Scientist: The starting design is an 89-residue helical minibinder against a protein-tyrosine-phosphatase from Alteromonadales.

The target sequence is MSAHPYDVLSLNNGANIIFTPCPGTKTQNLADSIATLKAADTHMLLSLMPQKELEKNNVESINSECKKHDITWFHLPINDDEAPKQPFTSSWNTHKTDILQAIQQKQTIAIHCKGGTGRTGLMAALILNSAGYTKEEVYSLVQSIRPKALTIELQKEYFNNFEV

The binder starts as SRRIRRRLRLDMQQMVNLGRLIVRQNPGDKTLERLVRKLQASRGDPRAFFRAAEELMRYIKKNKLKGAAAFRLLVRFFRAAYAAYKALQ

Modelled complex:
Amino acid sequence: MSAHPYDVLSLNNGANIIFTPCPGTKTQNLADSIATLKAADTHMLLSLMPQKELEKNNVESINSECKKHDITWFHLPINDDEAPKQPFTSSWNTHKTDILQAIQQKQTIAIHCKGGTGRTGLMAALILNSAGYTKEEVYSLVQSIRPKALTIELQKEYFNNFEV
Amino acid sequence: SRRIRRRLRLDMQQMVNLGRLIVRQNPGDKTLERLVRKLQASRGDPRAFFRAAEELMRYIKKNKLKGAAAFRLLVRFFRAAYAAYKALQ
């Protein structure tokens, strides 16, 4: 049985962003998937699947599993193949200071949606841009991990118009 | 030194990943394919890797391929990690 898959984007200050599909929906159950992410040095997990999507995939216990491993969990829901809107906007405004501080403290942030590509790549892009990378740098860095990230027009336009 | 070696390995893999992306964005460019294969093959030798990365960087810039800014950034990351690695030798 293979471990839950993930890919690491290293930042120049020593922080990391992990791109991963939904824990519990690939090769490991939810608990083992979160343990795998903890072993990868995950400090914070950002879940981008709306509550109904988490329930449909039987992984609504993600928050409690993260607590067992001292992983901070934030929920920033984005509908599949769409641009972010509410409640993402309120959640981002609430948590962005903590997210960016984790980057400054050289910690590892894991990000997931269902497949770990479209919505995950968009969230990584917002974090990188907020951390001082230019939009051109962000496209290349994110797409080097997930070539199809930032290719859906609504998500591209959202990122292109995103103001730090 | 274990942390420095791990950082060096991660930086190398990140540069290879970006190189592979640039190859996919420019199908049919045999020189680019060769330079990225050379970069990937040199991961066992940081000095050879750095030389391969600089050669690839020069090609990307000369041919105005997308990704030049990000690749230049990654070369700077690697140079810093490599300098730290050498200082411990």
């Amino acid at each position: 049985m293979s471990a839950h898959p993930y890919d690491v984007l290293s930042l120049n200050n020593g922080a990391n962003i992990i791109f991963t599909p939904c824990p519990g929906t690939k090769t490991q159950n939810l608990a083992d998937s979160i343990a795998t992410l903890k072993a990868a040095d995950t400090h914070m997990l950002l879940s981008l699947m709306p509550q109904k999507e988490l329930e449909k995939n039987n992984v609504e216990s993600i928050n409690s599993e993260c607590k067992k491993h001292d992983i901070t969990w934030f929920h920033l829901p984005i509908n599949d193949d769409e641009a972010p809107k509410q409640p993402f906007t309120s959640s981002w405004n609430t948590h962005k200071t903590d997210i960016l501080q984790a980057i400054q403290q050289k910690q590892t942030i894991a990000i997931h949606c269902k497949g770990g590509t479209g919505r995950t790549g968009l969230m990584a892009a917002l974090i990188l841009n907020s951390a001082g990378y230019t939009k051109e740098e962000v496209y290349s860095l994110v797409q080097s991990i997930r070539p199809k990230a930032l290719t859906i027009e609504l998500q591209k336009e959202y990122f292109n118009n995103f103001e730090v | 030194s274990r942390r420095i070696r791990r950082r060096l390995r991660l930086d190398m893999q990140q540069m290879v990943n970006l190189g592979r992306l640039i190859v996919r964005q420019n199908p049919g460019d045999k020189t680019l394919e060769r330079l990225v294969r050379k970069l990937q093959a040199s991961r066992g030798d940081p000095r050879a890797f750095f030389r391969a990365a600089e050669e690839l960087m020069r090609y990307i810039k000369k041919n105005k391929l997308k990704g030049a800014a990000a690749f230049r950034l990654l070369v700077r990351f690697f140079r810093a990690a490599y300098a730290a690695y050498k200082a411990l030798q």

How does it sit?

Colleague: On its first and fourth helices. From helix 1, Gln14 lies against the target's Leu9 and hydrogen-bonds to the backbone of Ser10 in the same strand. The binder's Asn17, Leu18 and Leu21 cover a target helix around Ser140, Gln143 and Ser144, and its Arg24 reaches target Pro147. From helix 4, Leu73, Leu74 and Phe77 meet the target's Tyr133, Leu141 and Asn12, respectively. All structures and binding effects here are computed, and only experiments could confirm them.

Scientist: Taking that as the template, what does Arg7→Phe/Leu74→Ser do?

Colleague: Predicted binding is weaker. Arg7 skims the target's Leu11 and Gly14, and Leu74 rests on its Leu141, but the variant cannot be placed reliably. Losing a hydrophobic contact may hurt, though either replacement could be responsible.

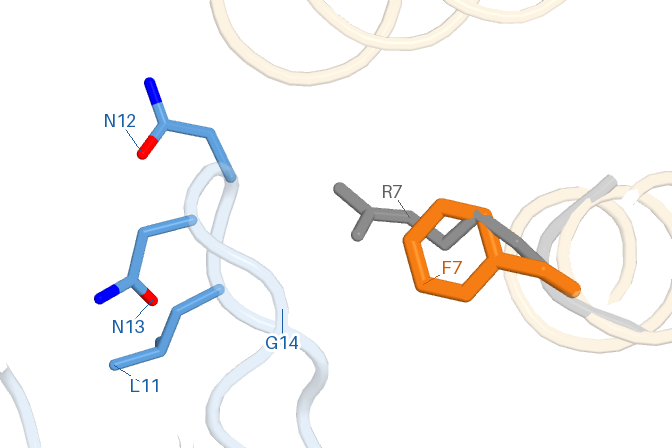
Arg7→Phe overlaid on the template's pose near target Leu11 and Gly14, with the old side chain gray, the new one orange and target residues blue. The close-ups each come from a single predicted structure, whose polar contacts are dashed; only those that persist from model to model count as bonds in the text.

Scientist: What about Phe77→Ile?

Colleague: Predicted affinity is higher, and this becomes the template. Both side chains lean on Asn12 in a target loop. The smaller isoleucine may fit there more easily, but the contacts alone don't explain the gain.

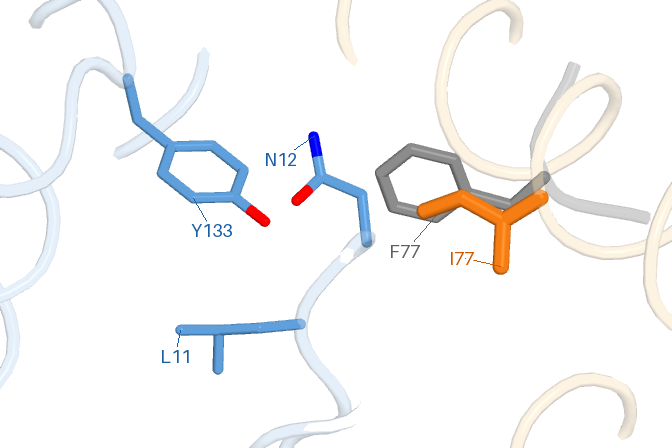
Phe77→Ile beside the target's Leu11, Asn12 and Tyr133.

Scientist: And Ala80→Leu, further along helix 4?

Colleague: Predicted binding is essentially unchanged, so the template keeps alanine. Neither residue makes lasting contact with the target, which may be why the extra bulk matters little.

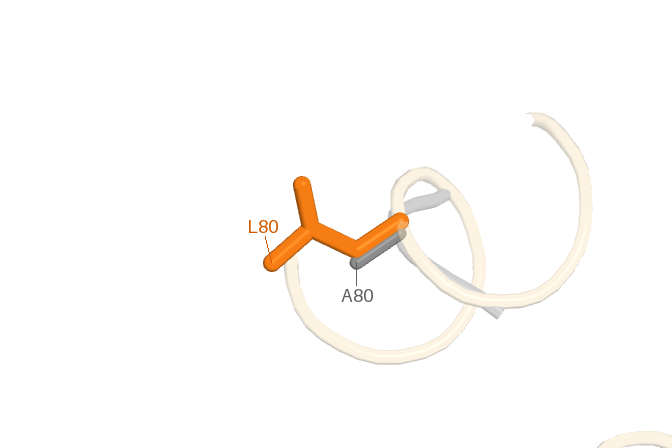
Ala80→Leu, with no target residue near enough to draw.

Scientist: What happens with Gln14→Asn in helix 1?

Colleague: Predicted binding is much weaker. Glutamine lies against the target's Leu9 and Ser10 and bonds to the latter's backbone, while the variant has no dependable placement. Asparagine has the same amide on a side chain one carbon shorter, so in this template it may fall short.

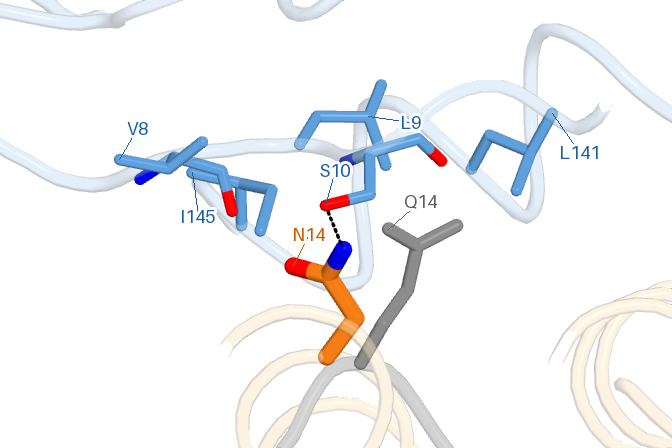
Gln14→Asn near the target's Val8, Leu9 and Ser10.

Scientist: How does Leu18→Gln fare?

Colleague: It has far lower predicted affinity. Leucine covers the target's Ser140 and Ser144, and with glutamine the binder's position becomes uncertain. Those small serines probably let the helices approach closely, where a nonpolar side chain is easier to bury than an amide.

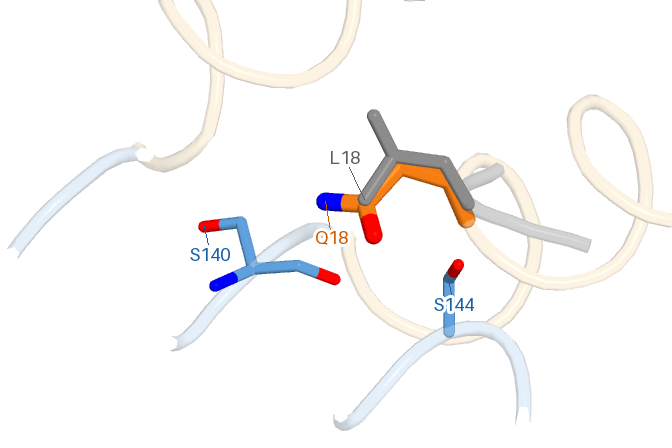
Leu18→Gln opposite the target's Ser140 and Ser144.

Scientist: And Leu73→Tyr?

Colleague: Binding is predicted to be much weaker. Leucine sits against target Tyr133, and no trustworthy arrangement emerges for the variant. A larger, rigid ring may crowd this part of helix 4's contact surface.

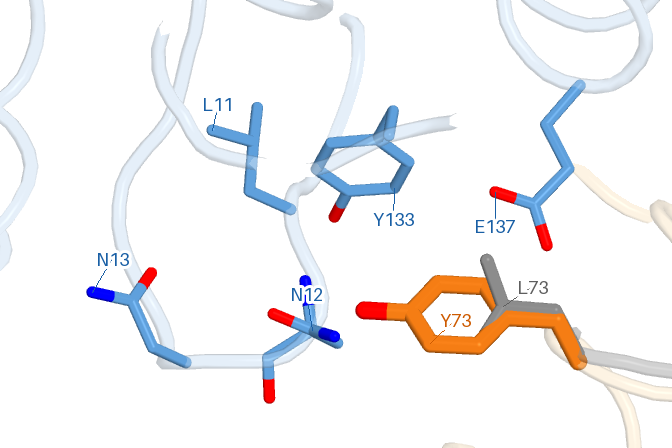
Leu73→Tyr overlaid on the template's pose, near target Asn12, Tyr133 and Glu137.

Scientist: What comes of Arg7→His/Leu10→Phe/Asn17→Gln/Leu21→Asn, all in helix 1?

Colleague: Much lower predicted affinity. In the template, Arg7 hydrogen-bonds to the target's Ser10 and Gly14 backbone, and Leu10 grazes the target's strands. Asn17 and Leu21 both touch target Ser144, with Leu21 also covering its neighbours Ser140 and Gln143. The variant's placement is unresolved, perhaps because both patches are disturbed, and no single replacement can be blamed.

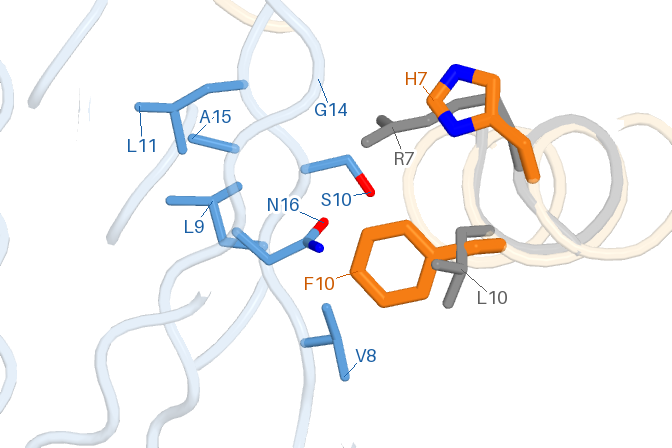
Arg7→His/Leu10→Phe overlaid on the template's pose, near target Val8, Ser10, Gly14 and Asn16.

Scientist: What about Asp11→Tyr/Ala80→Leu?

Colleague: Predicted binding is much stronger, and both replacements enter the template. Asp11 only brushes target Ser10, whereas tyrosine settles against it and hydrogen-bonds to the backbone of target Leu11. Its ring offers a broad surface, and its hydroxyl a long reach. Leu80 still has no persistent contact and changes little alone, so Tyr11 is the likely source of the gain.

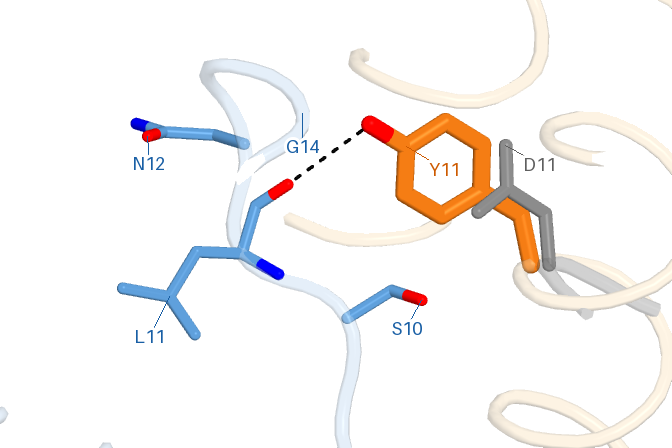
Asp11→Tyr beside the target's Ser10, Leu11, Asn12 and Gly14.

Scientist: How does Leu21→Ile/Ala69→Ser/Leu74→Phe/Ile77→Asn compare?

Colleague: Its predicted affinity is lower, so the template stays. Ser69 adds a hydrogen bond to target Glu136, but Ile21 loses target Ser140, and Phe74 and Asn77 let go of the target's Leu141 and Asn12. The binder's Leu18 and Arg24 also slip off target Ser144 and Pro147. The lost packing plausibly outweighs the new bond.

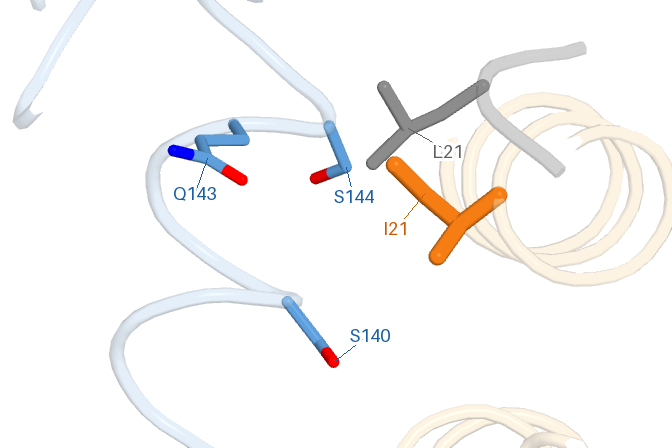
Leu21→Ile facing the target's Ser140, Gln143 and Ser144.

Scientist: And Gln14→Asn/Asn17→Arg/Ala69→Val/Ala70→Thr?

Colleague: Predicted binding is far weaker. The template's Gln14 holds the target strand, Asn17 touches target Ser144, and the alanines sit against target Glu136 and Leu141. Where the variant sits is unclear. Added bulk could crowd those sites, although Gln14→Asn alone is costly in an earlier template.

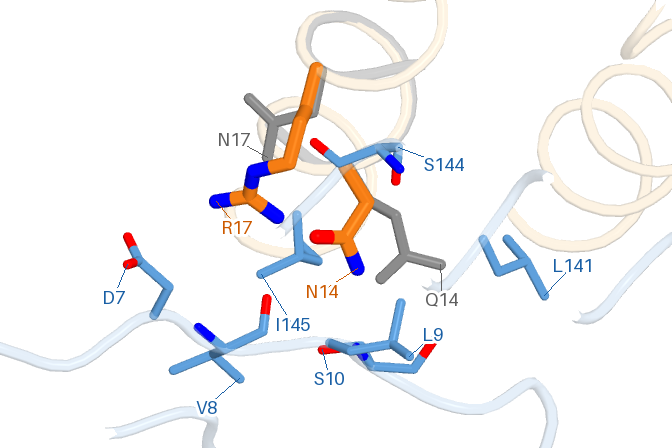
Gln14→Asn/Asn17→Arg overlaid on the template's pose, near target Leu9, Ser10 and Ser144.

Scientist: What does Leu74→Phe do by itself?

Colleague: It raises predicted affinity and is carried forward. Leucine's contact with target Leu141 disappears, and phenylalanine finds no regular partner. Elsewhere, the binder's Arg6 and Arg24 gain hydrogen bonds to the backbones of target Ala40 and Gln143, and its Leu73 meets target Glu137. Meanwhile, Tyr11 loses its bond to target Leu11, Gln14 leaves target Leu9, and Leu18 leaves target Ser140. The benefit may be indirect, through how the helices settle.

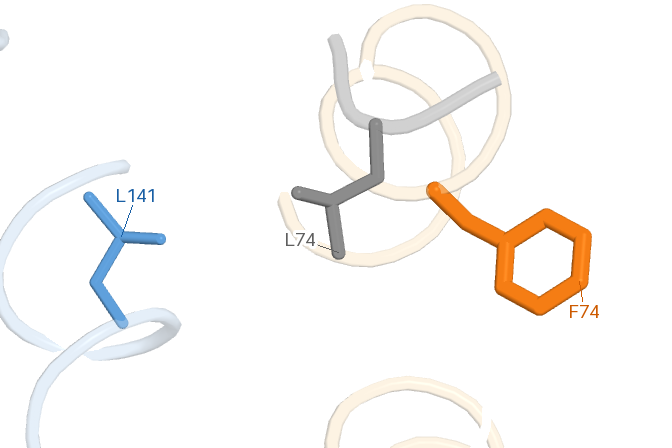
Leu74→Phe near the target's Leu141.

Scientist: What about Gln14→Asn/Arg37→Glu/Glu54→Gln/Ile77→Asn?

Colleague: Predicted binding is stronger, making this the template. Before the change, Gln14 bonds to target Ser144, whereas Asn14 bonds to the backbone of target Ser10. Tyr11 also gains bonds to the target backbone at Leu11, Asn12 and Gly14. Asn77 gives up isoleucine's light touch on target Ser10 and Asn12, while positions 37 and 54, in helices 2 and 3, stay out of regular contact. Credit can't be assigned, but the earlier cost of Asn14 seems to depend on its surroundings.

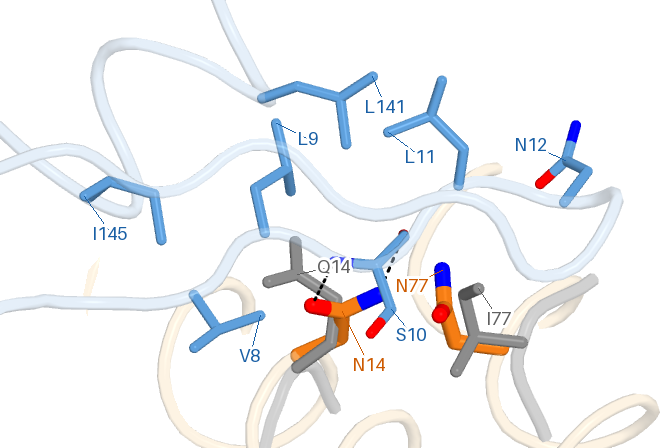
Gln14→Asn/Ile77→Asn near the target's Leu9, Ser10, Asn12 and Leu141.

Scientist: And Ala69→Leu/Leu80→Ile?

Colleague: Predicted affinity holds about level, and neither is kept. Leu69 extends alanine's contact with target Glu136 to nearby Glu137 and Ser140, but Ile80 loses the contact Leu80 now has with target Asn12. The binder shifts, moving Leu21 from target Ser140 to Pro147 and breaking the bonds from Tyr11 to target Gly14 and from Arg24 to target Gln143. Gains and losses appear to cancel.

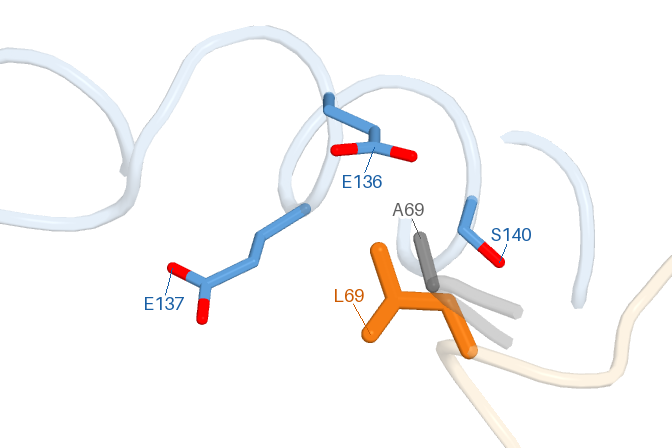
Ala69→Leu beside the target's Glu136, Glu137 and Ser140.

Scientist: What follows from Arg24→Gln?

Colleague: Much weaker predicted binding. Arginine bonds to the target's Gln143 backbone and lies against its Pro147. Glutamine instead bonds to target Asp7, with the binder docked differently. Arginine's reach probably helps anchor this end of helix 1.

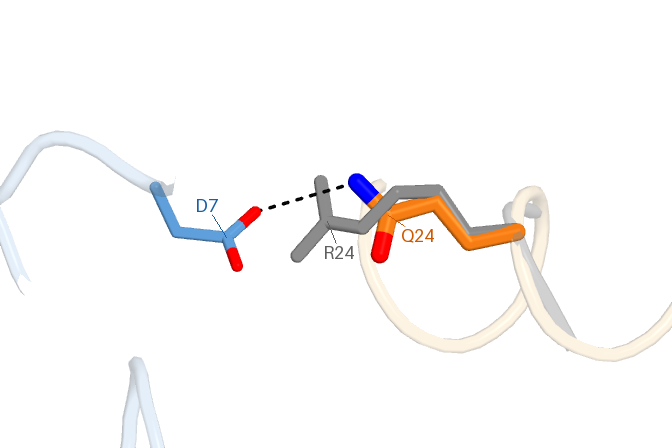
Arg24→Gln near target Asp7, with the old binder overlaid on the new pose.

Scientist: And Arg76→Lys, in helix 4?

Colleague: Predicted affinity is far lower. Arg76 forms a salt bridge with target Glu137, while lysine has no stable partner and the binder takes another orientation. Both are positive, so the longer reach and forked hydrogen-bonding group of arginine seem to matter beyond charge.

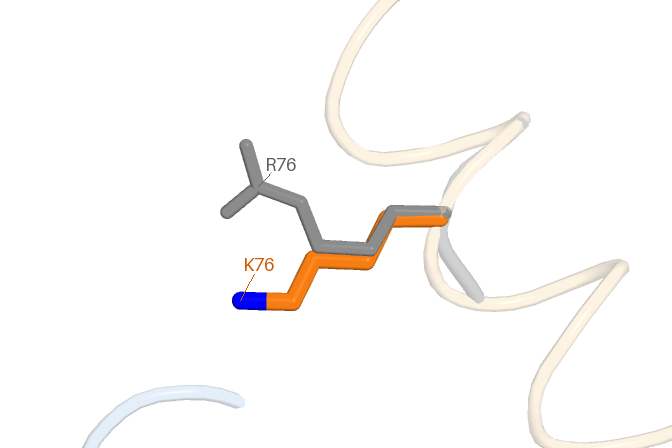
Arg76→Lys with the old binder overlaid on the new pose and no target residue near enough to draw.

Scientist: Which design comes out best overall?

Colleague: The template carrying Asp11→Tyr/Gln14→Asn/Arg37→Glu/Glu54→Gln/Leu74→Phe/Phe77→Asn/Ala80→Leu. Its predicted binding is much stronger than the starting design's, and its interface is modelled with confidence.

Its sequence is SRRIRRRLRLYMQNMVNLGRLIVRQNPGDKTLERLVEKLQASRGDPRAFFRAAQELMRYIKKNKLKGAAAFRLFVRNFRLAYAAYKALQ

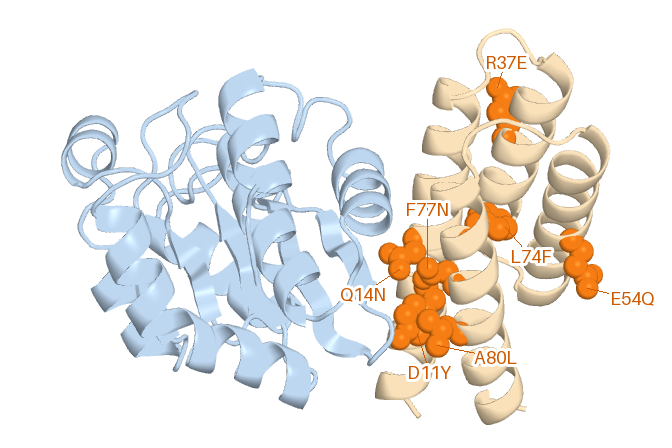
The final complex, with the target pale blue, the binder pale orange and side chains that differ from the start as orange spheres.

Scientist: So what does this target want from a binder?

Colleague: The predictions favor hydrogen bonds to the target backbone from Ser10 to Gly14, supplied by the binder's Tyr11 and an amide at position 14, whose preferred length seems to depend on context. Over the target's Ser140 and Ser144, they favor leucine at 18 and probably at 21, with Arg24 reaching target Gln143 and Pro147. At the other end of helix 1, Arg6 holds the backbone of target Ala40.

On helix 4, they favor Leu73 against target Glu137 and Leu141, with Phe74 apparently helping indirectly. Arg72 and Arg76 pair with the target's Glu136 and Glu137, though only Arg76 is tested by replacement. They argue against glutamine at 18 or 24, tyrosine at 73 and lysine at 76, and against assuming that a similar side chain can stand in for one that fits.